# Refining an antibody Fv against an antibiotic biosynthesis monooxygenase

The target is an antibiotic biosynthesis monooxygenase from the Terrabacteria group, or possibly one domain of it: MSEITVVATIHPKPGHADALIREMQANAANVHNEPGCLHYTYHRGIDDPDAIVVIERWASEAALQDHAAAPHMAAFSARAQEHRDAPADVVRYEMVPIDGDPAKSHF

The starting Fv, with its heavy chain (HC) and light chain (LC) each numbered sequentially: VH: EVQLQQFGAELVKPGASVKISCKASGYGYDYPNIDWVKQSHGKSLEWIGDINGYNGKPVYNQKFKGKATLTVDKSSSTAYMELRSLTSEDTAIYYCARRFQGAFLHWGQGTSVTVSS VL: DIVMTQSPSSLSVSAGEKVTMSCKSSQSLFDSDKNKNYLAWYQQKPGQPPKLLISGASTRESGVPDRFTGSGSGTDFTLTISSVQAEDLAVYYCQNSLEKPSTFGAGTKLELK

Folding the sequences together gives this model.
Amino acid sequence: MSEITVVATIHPKPGHADALIREMQANAANVHNEPGCLHYTYHRGIDDPDAIVVIERWASEAALQDHAAAPHMAAFSARAQEHRDAPADVVRYEMVPIDGDPAKSHF
Amino acid sequence: EVQLQQFGAELVKPGASVKISCKASGYGYDYPNIDWVKQSHGKSLEWIGDINGYNGKPVYNQKFKGKATLTVDKSSSTAYMELRSLTSEDTAIYYCARRFQGAFLHWGQGTSVTVSS
Amino acid sequence: DIVMTQSPSSLSVSAGEKVTMSCKSSQSLFDSDKNKNYLAWYQQKPGQPPKLLISGASTRESGVPDRFTGSGSGTDFTLTISSVQAEDLAVYYCQNSLEKPSTFGAGTKLELK
């Protein structure tokens, strides 16, 4: 079954990036405990501290759909809405295989 | 606050088609999968199918293939179900629902479809 | 398709009484990888959509009173209401949550005398 890589672009309100990141960090353990979560990390722009992305790997389409429907994600969304200008932009990828060093070909 | 918004009631004639909608909001992702469930008056629930909000790919209960067509408009986070060649057997309440670990955690309020001559 | 059979079709009881209703599946709903029975119970009051009460055969959903208990495994499941309240008047459905097509029992209607 194909794993899914997700890059989610987060849109904080001006001045709210720190608060939004704290809410995201508070929810991280819930996401990591989801059975199909293979990777879930937060990234902040070096040149633009309001640029935030989430990089994710999910074991399957069903796992990603369960993540989207999870009660802890709904609770997070409610706490986060005052800090966001717009919903996240979510783009799904499949990882392209590389014949090379395993430590550098996979995350 | 997670919501699945459905509207109203539809009174339609036999042989016609009807298209009903379900708007999803309050999720962390913009494009959730949406399931559809039929309930005839005083009877049990029947799963019609679901649709993937990202790629628009439906999965149908074989019983409803040819009767139901599921679509999604990603820009509005709205799922649609079209029922064609309506008969009195299609008179029912039609729910949209959101699946979580196989169960239906969230439900719309339902759209009542009445087929009468 | 997994066939879900509920019994009885209706119950008429006095407030405060304990009720038990049965749900049987034609195939096991146990997933050994997740060590979980994929059976859900729903409550549906007149004019309302179904409401998820129990998932995973025995896990109460948020906000569901302690008087509701799900039990059983494999193919045999039970919903118990320890002390029926007036607000519990509804039809109760069980659901195969293991695989598609999702299938439901015919329901058990709970009425007060």

All structures and binding changes described here are computational predictions, and none has been confirmed by measurement.

## Design 1: HC R99P

What does HC R99P do to the predicted strength of the complex? It weakens it greatly.

In the starting Fv, our first template, HC R99 lies in CDR-H3 and only grazes target A69. With proline there, the antibody cannot be placed reliably on the target. So little direct contact is at stake that the cause may lie in the loop itself, since proline restricts the backbone and removes an amide hydrogen. The template stays as it is.

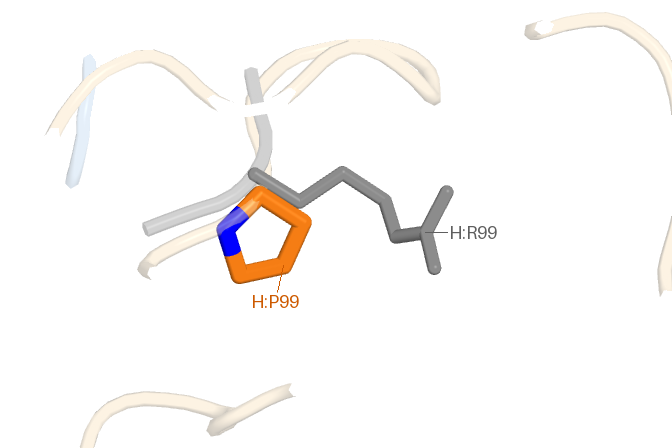
HC R99P, with no target residue near enough to draw; close-ups show the old side chain in gray, the new one in orange and target residues in blue. Dashes in these pictures mark polar contacts in a single prediction; a bond that most other predictions lack is treated as absent in the text.

## Design 2: HC Q101H

Is HC Q101H expected to hurt the interaction with the target? No, the interaction probably stays the same.

HC Q101, in CDR-H3, makes a backbone hydrogen bond to target D66. Histidine keeps that bond and adds hydrogen bonding and packing with the same aspartate. These additions may only repay the cost of taking polar groups out of water. The template keeps its glutamine.

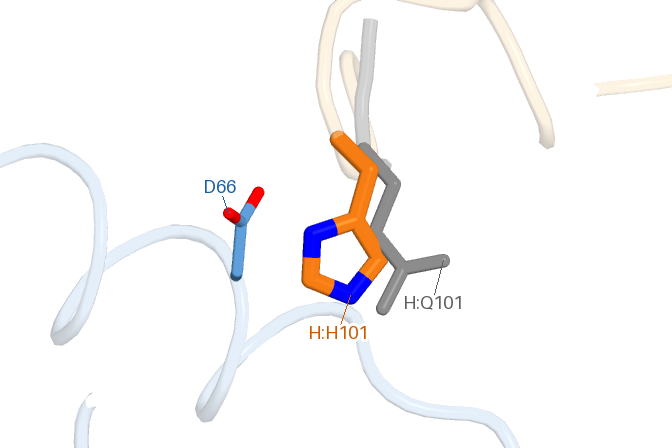
HC Q101H beside target D66.

## Design 3: LC Y38D

How does predicted affinity change with LC Y38D? It holds about steady.

Neither tyrosine nor aspartate at this CDR-L1 position makes a lasting contact with the target, which probably explains why such a change in size and charge matters so little. The substitution is not carried forward.

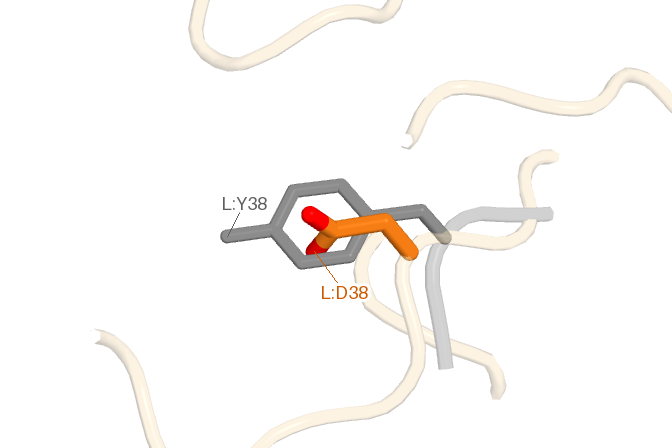
LC Y38D, with no target residue close enough to show.

## Design 4: HC Y54F/F100Y

Is HC Y54F/F100Y likely to strengthen binding? Yes, binding is predicted to improve.

In CDR-H2, HC F54 packs against target V90 and R92 as the tyrosine did. In CDR-H3, HC Y100 covers the same target residues as the phenylalanine: D66, A69, A70 and P71. One ring loses a hydroxyl and the other gains one, while in CDR-H1, HC D30 picks up packing against target P87.

A subtle shift in fit may be responsible, but the contacts do not reveal which substitution helps. This design becomes the template.

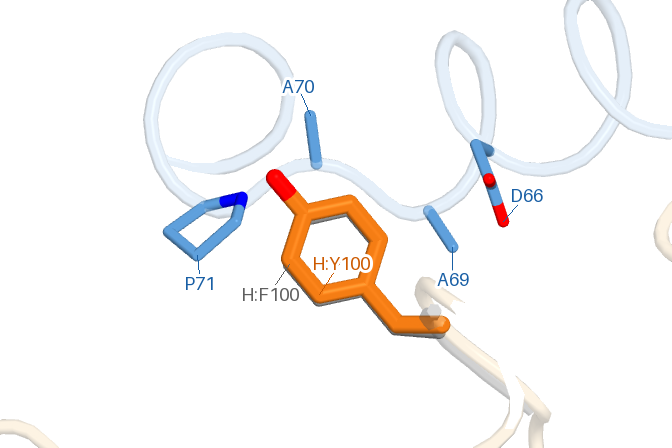
HC F100Y with target D66, A69, A70 and P71.

## Design 5: HC Y29W/Y100R

What does HC Y29W/Y100R do to the strength of the modelled complex? It weakens it severely.

In the template, HC Y29 of CDR-H1 hydrogen bonds to target E56 and rests against target H67, A68 and V90. Tryptophan is bulkier and lacks the hydroxyl, while arginine at HC 100 replaces a ring with a flexible, charged chain. No dependable binding mode emerges, and either change could be the cause. Neither is kept.

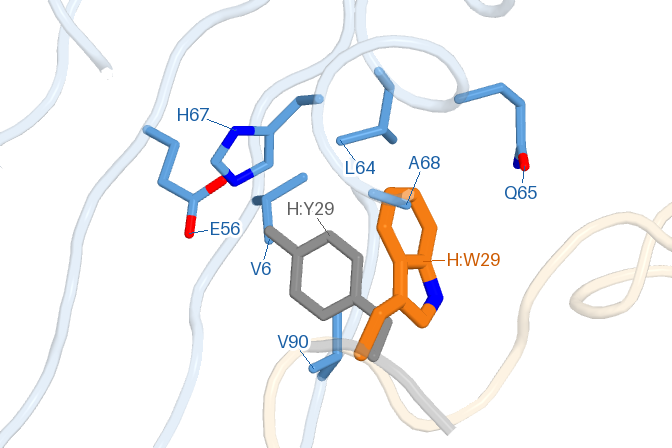
HC Y29W among target residues including E56, H67, A68 and V90.

## Design 6: HC Y31W/R98S

Would you expect HC Y31W/R98S to hurt the interaction? Yes, it is predicted to.

HC R98, in CDR-H3, hydrogen bonds to both the backbone and the side chain of target Q65 and packs against target A69. The much shorter serine holds no stable contact. In CDR-H1, HC Y31W merely trades a light touch on target Q65 for one on target A68. Packing also disappears between HC Y29 and target H67, and between HC D30 and target P87.

Losing the arginine's bonds is the likelier cause, although the pair is not separated. The template is unchanged.

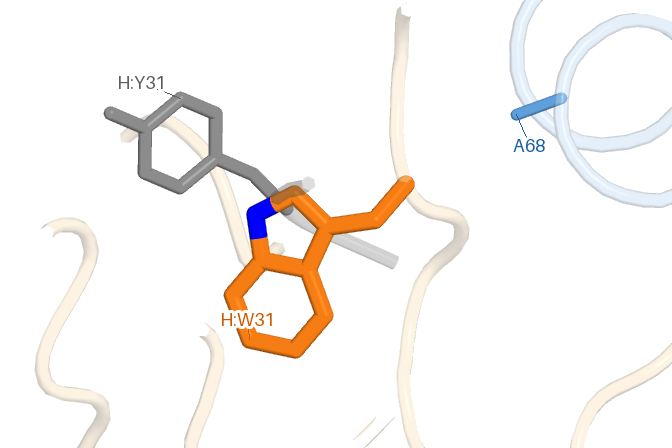
HC Y31W near target A68.

## Design 7: HC Y100L

What happens to predicted affinity with HC Y100L? It falls sharply.

HC Y100 lies across target D66, A69, A70 and P71, and with leucine in its place the antibody's position becomes uncertain. Both phenylalanine and tyrosine pack on this patch, which suggests that it needs a flat aromatic face. Such rings sit well against proline and alanine, whereas leucine, though hydrophobic, is shorter and branched. The tyrosine stays.

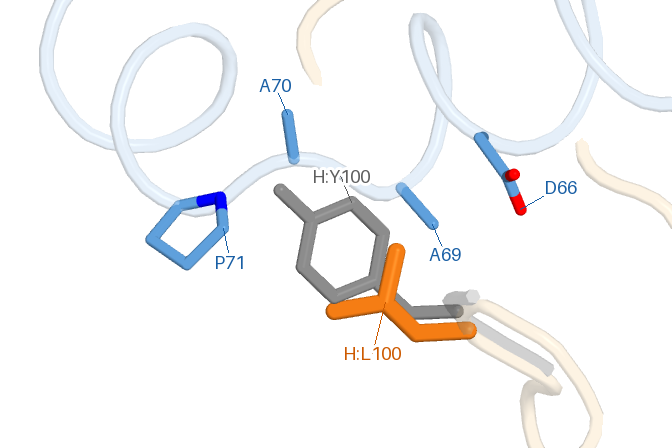
HC Y100L with target D66, A69, A70 and P71.

## Design 8: HC G28S/Y100L

Is HC G28S/Y100L likely to strengthen binding? No, it is predicted to weaken it greatly.

HC G28, in CDR-H1, only brushes target A68 and S77 in the template. The variant has no trustworthy bound arrangement, so the serine's contacts are unknown. HC Y100L alone is enough to cause a large loss, and all we learn about serine is that it does not rescue it. The pair is dropped.

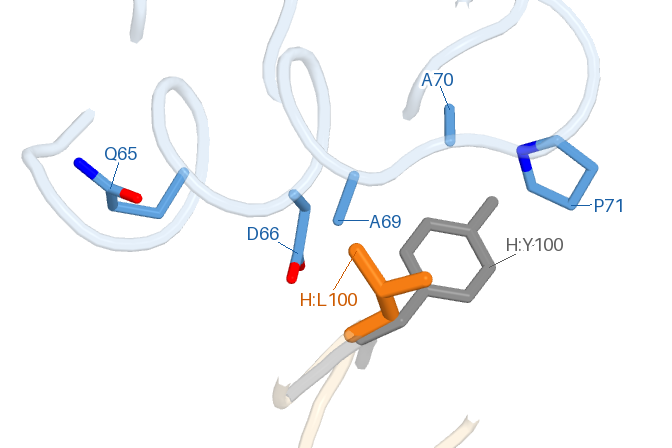
HC Y100L, with the variant laid onto the template's pose, beside target Q65, D66, A69, A70 and P71.

## Design 9: HC Y27L/Q101E

What does HC Y27L/Q101E do to the computed strength of the complex? It weakens it.

HC Y27, in CDR-H1, packs against target A69, whereas leucine just reaches target S77. HC D30 also loses its packing on target P87. HC E101 retains the backbone hydrogen bond to target D66 but brings a negative charge near that aspartate. Repulsion is a plausible explanation, though this design does not isolate it. The template stands.

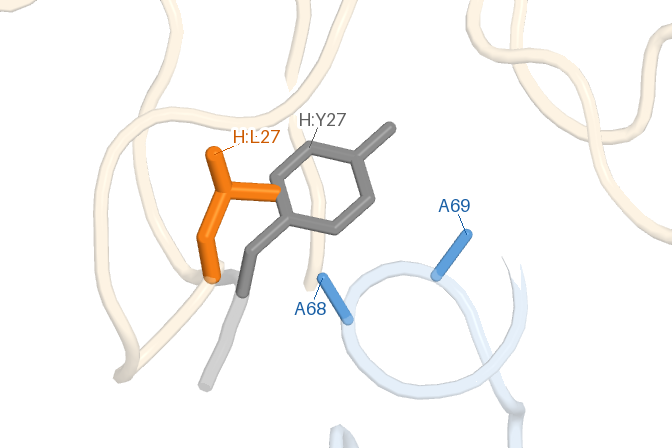
HC Y27L near target A68 and A69.

## Design 10: HC N33V/F54P

Is HC N33V/F54P likely to hurt the interaction? Yes, the predicted damage is large.

HC N33, in CDR-H1, holds target Q65 through backbone and side-chain hydrogen bonds as well as packing. Nonpolar valine keeps only the packing. Proline at HC 54 gives up the ring's contact with target V90 and scarcely meets target R92. HC Y27 and D30 also stop packing on target A69 and P87, respectively.

Both substitutions remove contacts, so both may contribute. Neither enters the template.

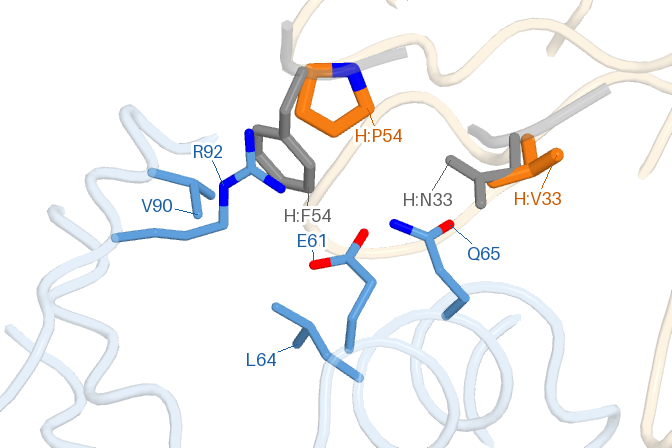
HC N33V/F54P with target E61, L64, Q65, V90 and R92.

## Design 11: HC Y27E

How does predicted affinity respond to HC Y27E? It stays about level.

The tyrosine's packing on target A69 gives way to glancing contacts with target A68, A69 and S77. This ring therefore seems dispensable, which adds to the suspicion that HC Q101E causes the loss in design 9. With no clear gain, the template keeps its tyrosine.

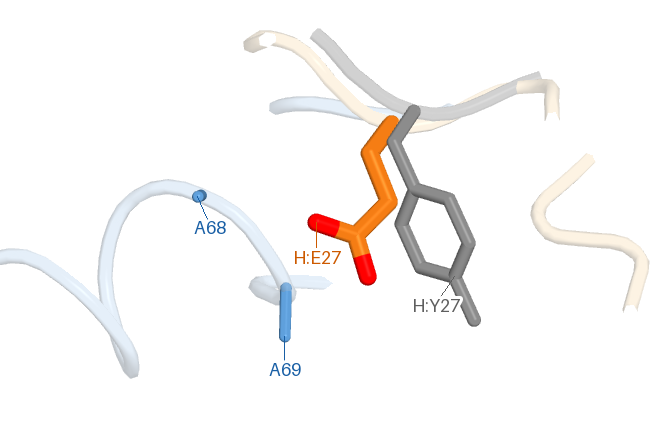
HC Y27E near target A68 and A69.

## Design 12: HC Y100V/L105T

Is HC Y100V/L105T likely to strengthen binding? No, modelled binding is far weaker.

Both positions are in CDR-H3. In the template, HC L105 only skims target A69 and P71, while HC Y100 packs on these and on target D66 and A70. The variant finds no convincing placement. Valine is even smaller than leucine, so losing the ring is the probable cause, though threonine may contribute. The design is set aside.

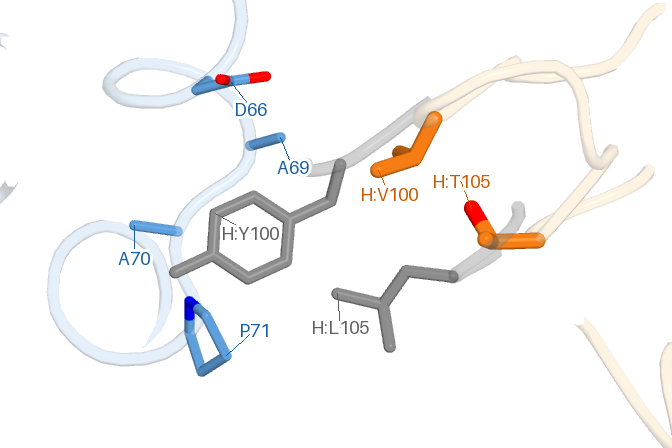
HC Y100V/L105T with target D66, A69, A70 and P71.

## Design 13: HC G28Y/Y100V

What does HC G28Y/Y100V do to the predicted strength of the complex? It weakens it drastically.

A ring is added at HC 28, where glycine hardly meets target A68 and S77, and the ring over target A69 and P71 is removed from HC 100. The resulting structure is too uncertain for its contacts to be read. Every design so far without an aromatic HC 100 fares this badly, so the result says little about tyrosine at HC 28. The template is retained.

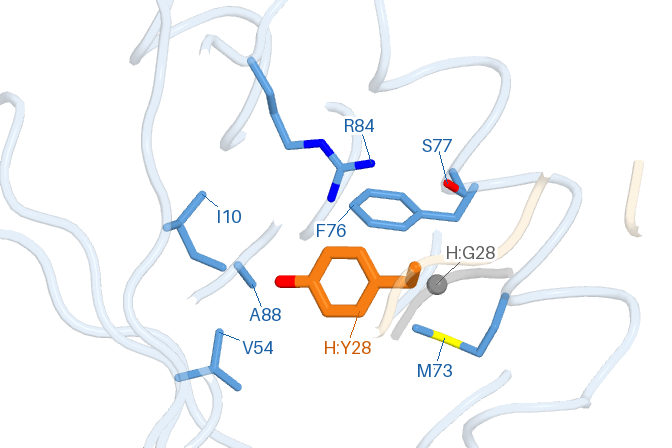
HC G28Y among target residues including I10, M73, F76, S77 and R84.

## Design 14: HC P32H

Should we expect HC P32H to hurt the interaction? Yes, the computed interaction is weaker.

HC P32, in CDR-H1, makes only faint contact with target Q65. Histidine packs against target A68, and HC F54 gains packing on target L64, so the contacts do not explain the decline. Proline may help hold the loop in shape for its neighbours HC Y29 and N33. It stays in the template.

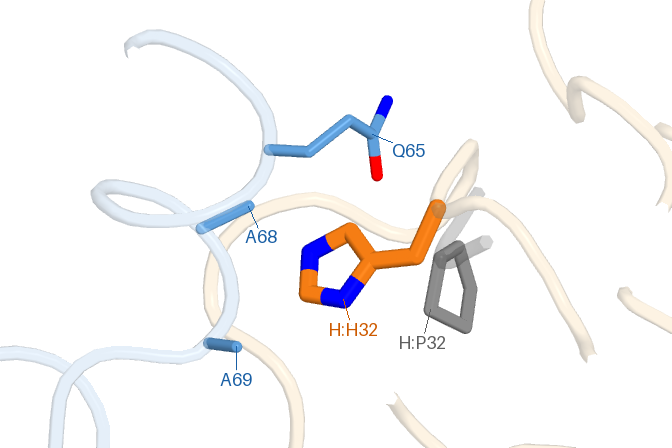
HC P32H with target Q65, A68 and A69.

## Design 15: HC Y29V/F54Y

What change in predicted affinity follows HC Y29V/F54Y? It falls.

Valine at HC 29 still packs on target A68 but loses the hydrogen bond to target E56 and the packing on target H67 and V90. HC Y27 also stops packing on target A69. The restored HC Y54 keeps its contacts with target V90 and R92 and adds a hydrogen bond to that valine's backbone.

The losses at HC 29 look like the main cause, but HC F54Y also undoes part of design 4 and cannot be excluded. Neither substitution is kept.

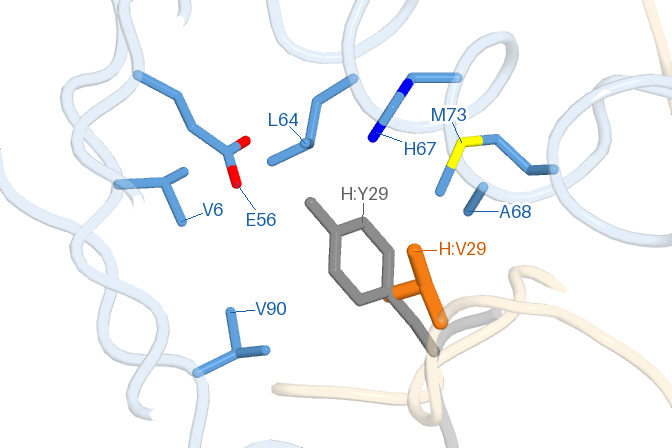
HC Y29V among target residues including E56, H67, A68 and V90.

## Design 16: HC G28W

Is HC G28W likely to strengthen binding? Yes, stronger binding is predicted.

Where glycine only brushes target A68 and S77, tryptophan packs against target L20, M73, F76, S77, A80 and R84, and makes a backbone hydrogen bond to that arginine. HC G26 gains a backbone hydrogen bond to target S77, while HC Y27 gives up its apparently dispensable packing on target A69.

The large indole probably helps by covering a mostly hydrophobic, helical surface that glycine cannot reach. Unlike designs 8 and 13, this one changes HC 28 with HC Y100 intact, so the effect can be seen on its own. The substitution is kept.

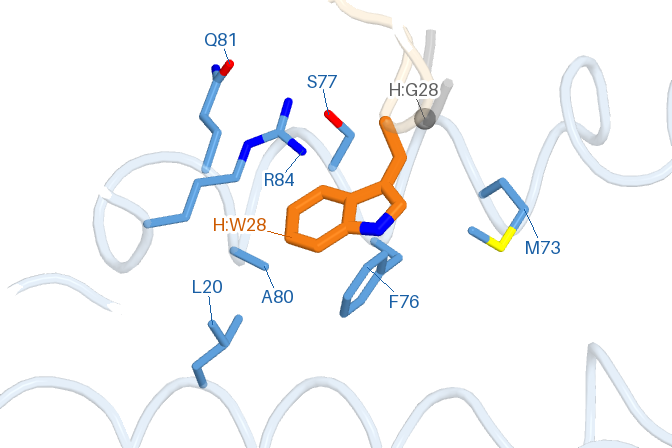
HC G28W with target L20, M73, F76, S77, A80, Q81 and R84.

## What this target wants from a binder

The best design overall is design 16, which carries HC G28W/Y54F/F100Y, has a confidently modelled interface and is predicted to bind far better than the starting Fv: VH: EVQLQQFGAELVKPGASVKISCKASGYWYDYPNIDWVKQSHGKSLEWIGDINGFNGKPVYNQKFKGKATLTVDKSSSTAYMELRSLTSEDTAIYYCARRYQGAFLHWGQGTSVTVSS VL: DIVMTQSPSSLSVSAGEKVTMSCKSSQSLFDSDKNKNYLAWYQQKPGQPPKLLISGASTRESGVPDRFTGSGSGTDFTLTISSVQAEDLAVYYCQNSLEKPSTFGAGTKLELK

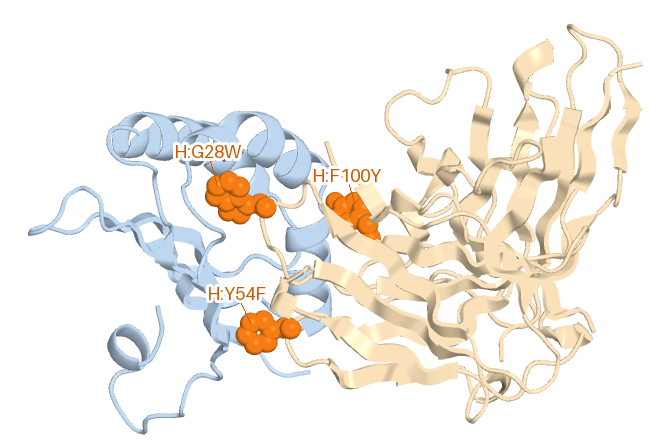
The whole final complex, with the target in pale blue, the binder in pale orange and the side chains of HC G28W/Y54F/F100Y as orange spheres.

The predictions favor a heavy-chain interface built on aromatic side chains. Tryptophan at HC 28 covers the hydrophobic patch around target M73 and F76. Tyrosine at HC 29 combines packing with a hydrogen bond to target E56. A ring at HC 54 meets target V90 and R92, and another at HC 100 lies over target A69, A70 and P71, with HC F54 and Y100 the favored pairing.

Polar contacts complete the modelled interface. HC N33 and R98 hydrogen bond to target Q65, HC N52 to target E61, and the backbone of HC Q101 to target D66. HC Y27E, HC Q101H and LC Y38D are each tolerated without clear benefit.

The predictions argue most directly against removing the ring at HC 100, introducing proline at HC 99 and replacing HC P32 with histidine. With less certainty, because the evidence comes from paired substitutions, they also disfavor shrinking HC Y29, stripping the hydrogen bonds from HC N33 or R98, putting proline at HC 54 and placing a negative charge next to target D66.